Designing an antibody Fv against dihydrolipoamide acyltransferase

A lone tyrosine, sitting beside a proline on a surface loop, marks the site on the target, dihydrolipoamide acyltransferase from Pseudomonadota. Every structure and binding outcome here comes from computation, not measurement.

Target sequence: MTQLLEIRLPSMPECWESCGACGDEEVLVAEILISPGDQVQFDDPLITLETDKTTLDIPSPYSGVVVDLHIAVGDPIGEGDLILRLRRG

Starting antibody: VH: EVQLVQSGAEVKKPGASVKVSCKASGYEFTIDTIHWVRQAPGQGLEWIGGIFLYFGKAKYRQKFQGRVTMTADTSTSTVYMELSSLRSEDTAVYYCARDPLGFVRPPDQPNDTVWGQGTLVTVSS VL: DVQVTQSPSSLSASVGDRVTITCRSSQSFKSKTYSNFFSWYLHKPGKAPQLLIYEVSRRASGVPDRFSGSGSGTDFTLTISSLQPEDFATYYCMQDRSGIYTFGQGTKVEIK

This is the structural model for those sequences.
Amino acid sequence: MTQLLEIRLPSMPECWESCGACGDEEVLVAEILISPGDQVQFDDPLITLETDKTTLDIPSPYSGVVVDLHIAVGDPIGEGDLILRLRRG
Amino acid sequence: EVQLVQSGAEVKKPGASVKVSCKASGYEFTIDTIHWVRQAPGQGLEWIGGIFLYFGKAKYRQKFQGRVTMTADTSTSTVYMELSSLRSEDTAVYYCARDPLGFVRPPDQPNDTVWGQGTLVTVSS
Amino acid sequence: DVQVTQSPSSLSASVGDRVTITCRSSQSFKSKTYSNFFSWYLHKPGKAPQLLIYEVSRRASGVPDRFSGSGSGTDFTLTISSLQPEDFATYYCMQDRSGIYTFGQGTKVEIK
Repeated sequence: MTQLLEIRLPSMPECWESCGACGDEEVLVAEILISPGDQVQFDDPLITLETDKTTLDIPSPYSGVVVDLHIAVGDPIGEGDLILRLRRG
Repeated sequence: EVQLVQSGAEVKKPGASVKVSCKASGYEFTIDTIHWVRQAPGQGLEWIGGIFLYFGKAKYRQKFQGRVTMTADTSTSTVYMELSSLRSEDTAVYYCARDPLGFVRPPDQPNDTVWGQGTLVTVSS
Repeated sequence: DVQVTQSPSSLSASVGDRVTITCRSSQSFKSKTYSNFFSWYLHKPGKAPQLLIYEVSRRASGVPDRFSGSGSGTDFTLTISSLQPEDFATYYCMQDRSGIYTFGQGTKVEIK
């Protein structure tokens, strides 16, 4: 019934188009907007990332309860890295 | 079961456009990435581009930039690839494929790519 | 621009042979920002490509143990330890750099 999902950092095509050096520079976790135990809805912002050109919000792809976090503010993060686990519901 | 079902074969004249559809089923469509790959007769596989549905953005191989547009209709779980200014060298089988390493992943599912059945586009003078 | 060079372009082999196919990428990836995955596909006429190996060395679901992948940096290898009749096909490597696919030219494996 309740599915446990791994929420990972997706590909960021906007970084590729706006910054030729984004591929060689770290993207950092700027803000974590949720905590374990929180109920989130589809499209609620989960975290904010900082690049050398902009900030990006990463919204939730599902409604559910945050189980745990696998990142911290200030962490470097790349595509495919585990952000959090979500129990769908 | 995850499936991608493509529209049927097309015959076009040079200079025309073609729009191929790829309908997804069996998974959460709105957060996925769908790629388009073609194979011309006697040639290898060639990536055309991909649509990143979560961001609503498409990225194209430079060779196709300006001639290709990829779009999606989330209400019908369908992506489209439109290729314009067709030439005889655009004759190929066109495939859509689901990115197995998407944004959201159940930890106990295999990371398998799912491909559409292919759509033959013939451009004849 | 990433280039992926695959060799050989074709080979003839008998059932039971060990077959090795190699790919070289023009770029090695070290950035945490970009994903960098390497895959191998089998392709037969009239069928969609079939994933064999993903993430360099992981076998896709239902792929027999005779298929193995290895490599690091810029050099990647697909090995078929004992070729079977159903393995005569064209094989492609593919580098996935943050959702941008680059295929090798392909290797046609033919029966001797």

Numbering is sequential along each chain, following no antibody scheme. Each trial mutates the incumbent, the best design so far.

Problem: What happens on mutating heavy-chain glutamate 28 to tyrosine, heavy-chain proline 107 to glycine and light-chain glycine 99 to aspartate?

Solution: The set is predicted to weaken binding and is dropped. Heavy-chain Glu28 forms a salt bridge with target Arg88 that tyrosine cannot keep, and heavy-chain Pro107 rests on target Glu6. The variant cannot be placed reliably, so the cause is uncertain.

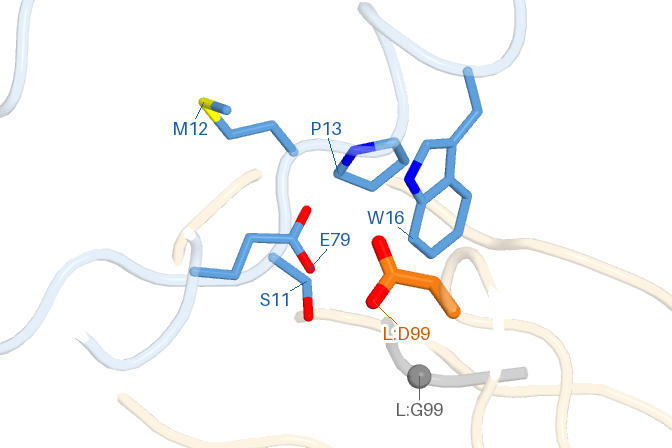
Light-chain glycine 99 to aspartate, overlaid on the earlier pose, with the old residue gray, the new orange, and target residues including Ser11, Trp16 and Glu79 blue. These views use one predicted model apiece and draw its polar contacts as dashes; the discussion ignores those that don't recur across predictions.

Problem: How does heavy-chain lysine 59 to histidine fare with heavy-chain valine 104 to methionine?

Solution: The pair is expected to reduce affinity, so the incumbent stays. The lysine lies against target Trp16, and the valine nestles among target Leu5, Ile7, Pro61 and Tyr62. Methionine may be too long for that hollow, though no trustworthy pose confirms it.

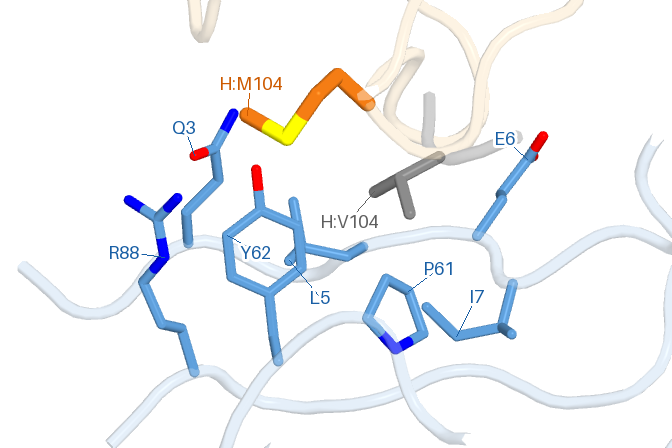
Heavy-chain valine 104 to methionine, among target Leu5, Ile7, Pro61 and Tyr62.

Problem: What about heavy-chain phenylalanine 55 to aspartate with light-chain lysine 32 to serine?

Solution: This variant is less likely to bind, by the model, and is discarded. The phenylalanine covers target Pro10 and Pro13, whereas the lysine only grazes target Pro76. A carboxylate probably suits those nonpolar rings poorly, but the new contacts are unresolved.

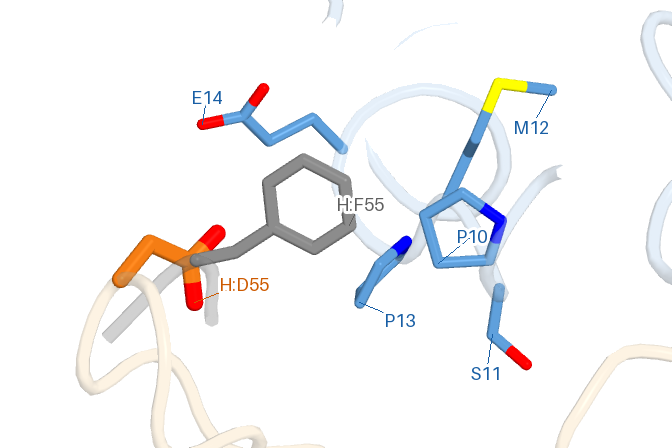
Heavy-chain phenylalanine 55 to aspartate, overlaid on the earlier pose near target Pro10, Pro13 and Glu14.

Problem: What follows from heavy-chain proline 107 to valine and light-chain serine 35 to isoleucine?

Solution: They are predicted to strengthen binding greatly, and both enter the incumbent. Valine keeps proline's contact with target Glu6 and adds packing and a backbone hydrogen bond with target Leu4. Unlike proline, it has an amide hydrogen, which may let CDR-H3 pair further along the target strand. Isoleucine settles on target Gly80, where serine merely brushed target Glu79. Either mutation could drive the gain.

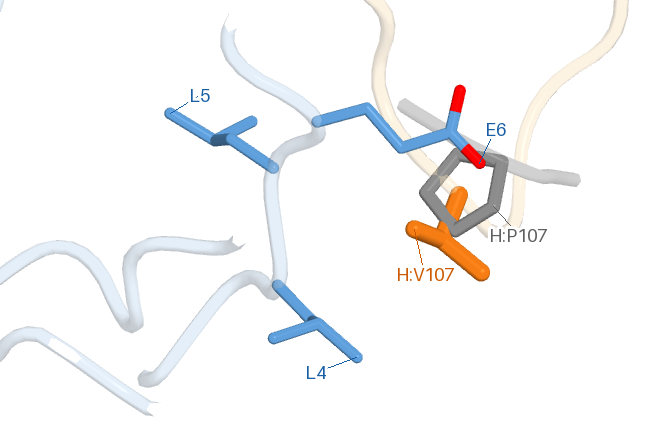
Heavy-chain proline 107 to valine, beside target Leu4, Leu5 and Glu6.

Problem: What does heavy-chain valine 104 to isoleucine do alone?

Solution: It is expected to reduce affinity sharply and is rejected. No dependable pose emerges, but the hollow formed by target Leu5, Ile7, Pro61 and Tyr62 seems to disfavor even one extra carbon.

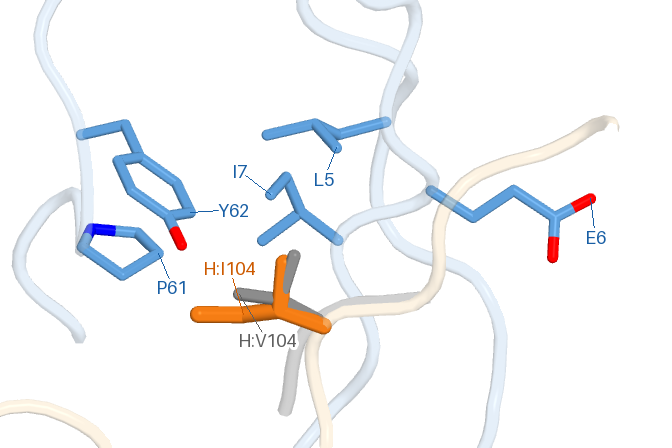
Heavy-chain valine 104 to isoleucine, among target Leu5, Ile7, Pro61 and Tyr62.

Problem: How do heavy-chain isoleucine 31 to leucine, heavy-chain phenylalanine 103 to methionine and light-chain serine 98 to phenylalanine combine?

Solution: Together they are predicted to weaken binding, and the incumbent holds. Leucine keeps target Tyr62 but loses Pro61, methionine loses target Ile58, and heavy-chain Tyr54 gives up its hydrogen bond to target Asp43. The new phenylalanine's contacts with target Gly23 and Glu79 apparently do not compensate.

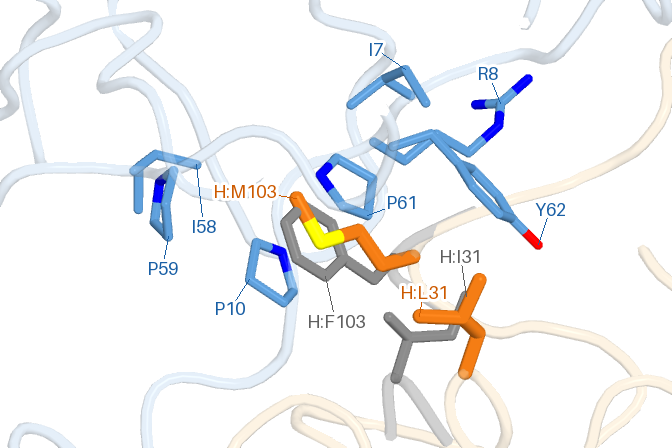
Heavy-chain phenylalanine 103 to methionine and isoleucine 31 to leucine, near target Ile58, Pro61 and Tyr62.

Problem: What comes of heavy-chain phenylalanine 103 to tryptophan?

Solution: This mutation is expected to enhance affinity and is carried forward. The backbone hydrogen bond to target Arg8 survives, as does packing on target Pro10 and Pro61, while the ring trades target Ile7 and Ile58 for Pro59. A broad indole plausibly suits this proline-rich surface. Elsewhere, heavy-chain Lys57 reaches target Pro13, and light-chain Arg97 gains a salt bridge with target Asp24.

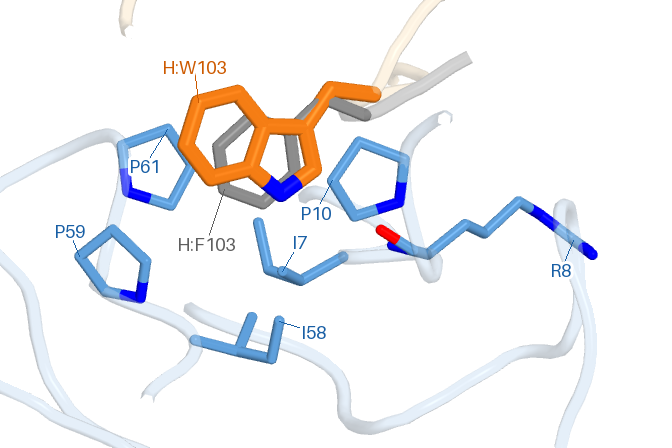
Heavy-chain phenylalanine 103 to tryptophan, with target Arg8, Pro10, Pro59 and Pro61.

Problem: What of heavy-chain phenylalanine 55 to tyrosine, heavy-chain arginine 105 to glutamine and light-chain arginine 97 to tyrosine?

Solution: Predicted binding is about the same, so none is kept. Either ring at heavy-chain 55 meets target Pro13. Glutamine keeps the backbone bond to target Glu6 and removes a like charge near target Arg8, but loses packing on both. The light-chain salt bridge to target Asp24 becomes a hydrogen bond. These effects may cancel.

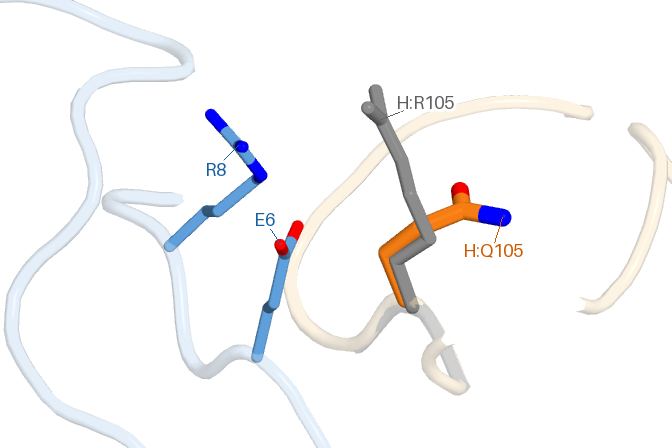
Heavy-chain arginine 105 to glutamine, beside target Glu6 and Arg8.

Problem: What results from heavy-chain isoleucine 31 to phenylalanine, heavy-chain valine 107 to isoleucine and light-chain isoleucine 35 to lysine?

Solution: By the model, the variant is far less likely to bind, and it is dropped. Phenylalanine leaves target Tyr62 for Phe42, which loses its contact with heavy-chain Tyr54. Lysine exchanges packing on target Gly80 for a salt bridge with target Asp81. Heavy-chain 107 keeps its contacts, so suspicion falls on the other mutations.

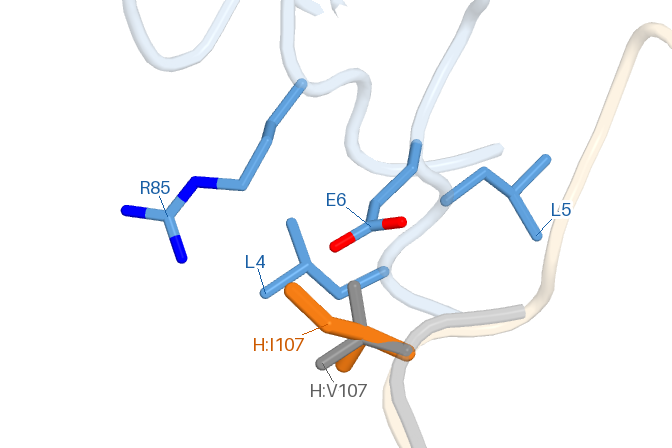
Heavy-chain valine 107 to isoleucine, near target Leu4, Glu6 and Arg85.

Problem: How do heavy-chain phenylalanine 29 to isoleucine and light-chain threonine 33 to serine fare?

Solution: Expected affinity hardly moves, and the incumbent remains. Neither residue at heavy-chain 29 steadily touches the target. Serine hydrogen-bonds to target Asp81, where threonine packed, while heavy-chain Glu28 slips off target Tyr62.

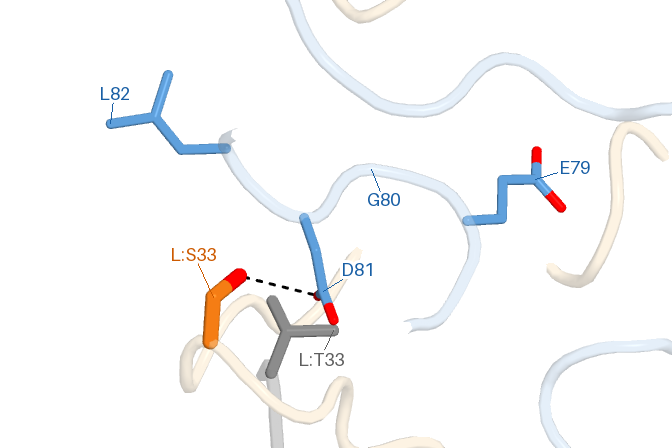
Light-chain threonine 33 to serine, beside target Gly80 and Asp81.

Problem: What happens with heavy-chain valine 104 to isoleucine, light-chain phenylalanine 37 to tyrosine and light-chain glycine 99 to phenylalanine?

Solution: The trio is predicted to weaken binding severely and is set aside. Tyrosine moves from target Glu79 to Arg8, and the new phenylalanine spreads over target Arg8, Pro10, Glu79 and Gly80. Meanwhile, heavy-chain Glu28 loses target Tyr62 and Arg88, and heavy-chain Trp103 loses target Pro59. Isoleucine is suspect from its solo trial, although it keeps valine's partners here.

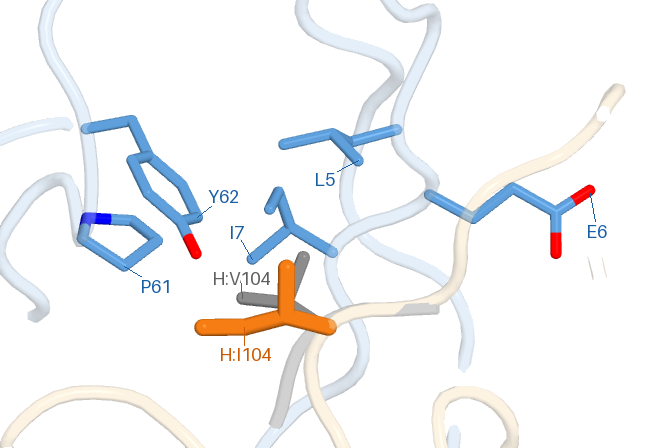
Heavy-chain valine 104 to isoleucine, with target Leu5, Ile7, Pro61 and Tyr62.

Problem: What about heavy-chain tryptophan 103 to valine with heavy-chain valine 107 to asparagine?

Solution: A large reduction in affinity is expected, so neither is adopted. Both positions lose their packing and their backbone bonds to target Arg8 and Leu4, and the pose shifts. These side chains probably help hold CDR-H3 in register with the strand.

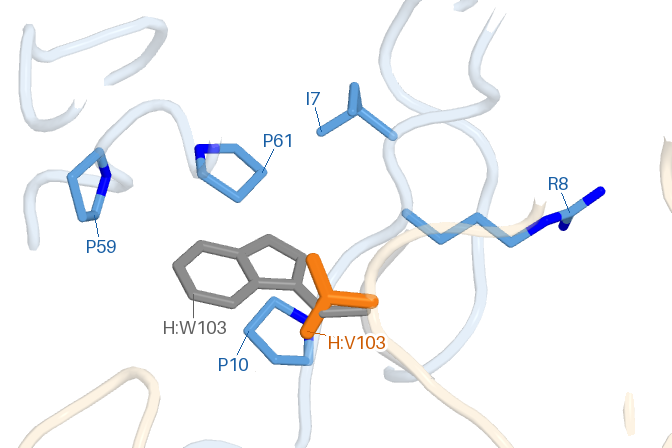
Heavy-chain tryptophan 103 to valine, with target Arg8, Pro10, Pro59 and Pro61.

Problem: What does heavy-chain isoleucine 31 to tryptophan do?

Solution: It makes the design much less likely to bind, by the model, and is rejected. Tryptophan gains target Phe42, Ser60 and a hydrogen bond to the Pro61 backbone, but abandons target Tyr62. Every replacement tried here loses either target Pro61 or Tyr62, suggesting that spanning both matters.

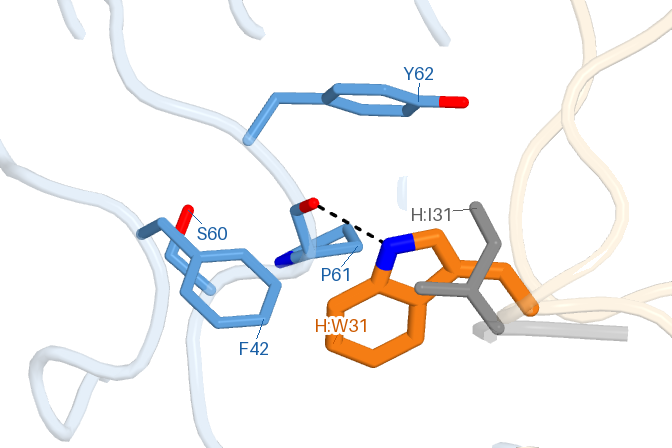
Heavy-chain isoleucine 31 to tryptophan, near target Phe42, Ser60, Pro61 and Tyr62.

Problem: How do heavy-chain tryptophan 103 to aspartate, heavy-chain arginine 105 to phenylalanine and light-chain lysine 30 to tyrosine combine?

Solution: Binding is predicted to weaken greatly, and the incumbent stands. Replacing the indole on the target's prolines with a charge is a plausible cause, but without a credible pose or separate trials it remains a guess.

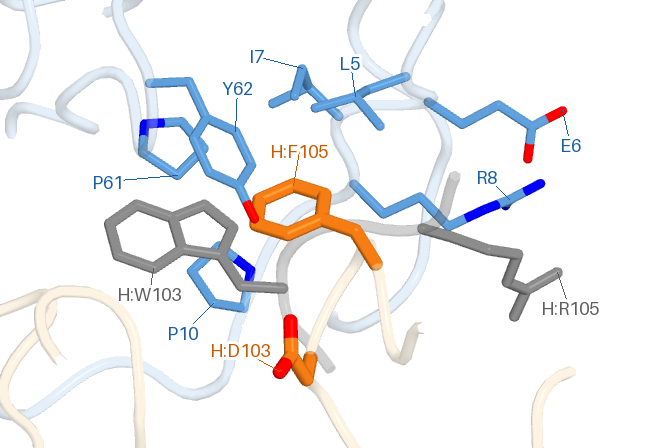
Heavy-chain arginine 105 to phenylalanine and tryptophan 103 to aspartate, near target Glu6, Arg8, Pro10 and Pro61.

Problem: What comes of light-chain lysine 30 to glutamine?

Solution: Affinity is expected to stay about level, so lysine is retained. It only skims target Gly23 and Asp24, and glutamine makes no lasting contact, so little seems at stake.

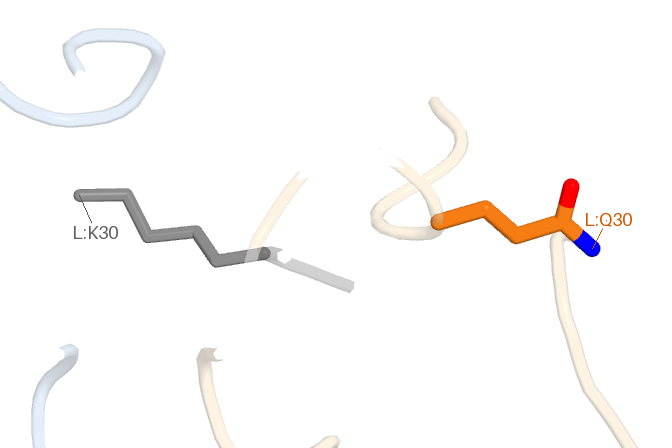
Light-chain lysine 30 to glutamine, with the old binder overlaid on the new pose and no target residue near enough to draw.

Problem: What follows from heavy-chain phenylalanine 55 to tyrosine, light-chain lysine 32 to tyrosine and light-chain aspartate 96 to lysine?

Solution: The set is expected to enhance affinity and joins the incumbent. Light-chain Tyr32 lies against target Glu26, replacing a glancing contact with target Pro76. Light-chain Lys96 forms a salt bridge with target Glu79, whereas aspartate had no steady partner. Heavy-chain Tyr55 simply keeps target Pro13, so the light-chain mutations are likelier contributors, though neither is isolated.

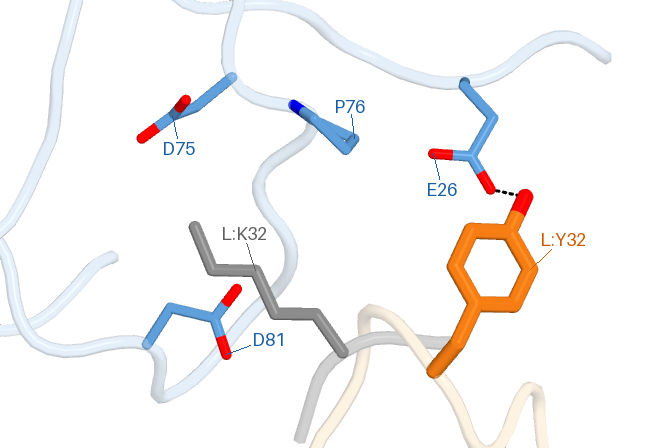
Light-chain lysine 32 to tyrosine, near target Glu26, Asp75, Pro76 and Asp81.

This incumbent is the best design overall, predicted to bind far more strongly than the start. It carries heavy-chain Tyr55, Trp103 and Val107 with light-chain Tyr32, Ile35 and Lys96.

Final antibody: VH: EVQLVQSGAEVKKPGASVKVSCKASGYEFTIDTIHWVRQAPGQGLEWIGGIFLYYGKAKYRQKFQGRVTMTADTSTSTVYMELSSLRSEDTAVYYCARDPLGWVRPVDQPNDTVWGQGTLVTVSS VL: DVQVTQSPSSLSASVGDRVTITCRSSQSFKSYTYINFFSWYLHKPGKAPQLLIYEVSRRASGVPDRFSGSGSGTDFTLTISSLQPEDFATYYCMQKRSGIYTFGQGTKVEIK

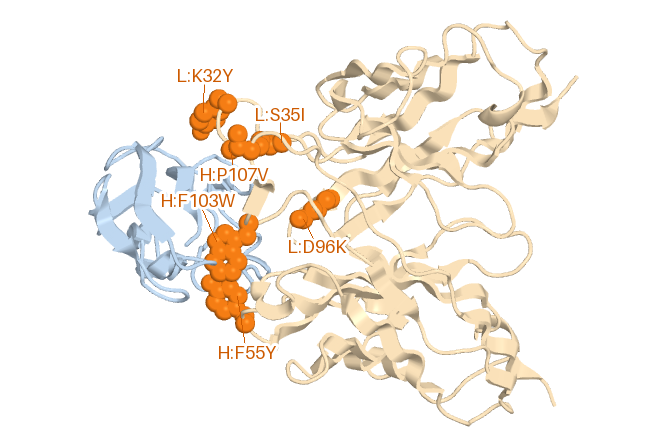
The final complex, with the target pale blue, the binder pale orange and side chains that differ from the start as orange spheres.

The predictions favor a CDR-H3 whose backbone pairs with target Arg8, Glu6 and Leu4 through heavy-chain positions 103, 105 and 107. On the heavy chain, they prefer tryptophan at 103 over the target's prolines, valine at 104 in the nonpolar hollow, and isoleucine at 31 across target Pro61 and Tyr62. Combined trials also support heavy-chain Val107, an aromatic ring at heavy-chain 55, and heavy-chain Glu28 opposite target Arg88. With the same caution, they support light-chain Ile35 on target Gly80, light-chain Tyr32 on target Glu26 and light-chain Lys96 facing target Glu79.

The predictions argue against enlarging heavy-chain 31 or 104 and, less directly, against small or acidic residues at heavy-chain 103 or an acid at heavy-chain 55. Extra contacts elsewhere do not appear to repay a poorer fit around target Pro61 and Tyr62.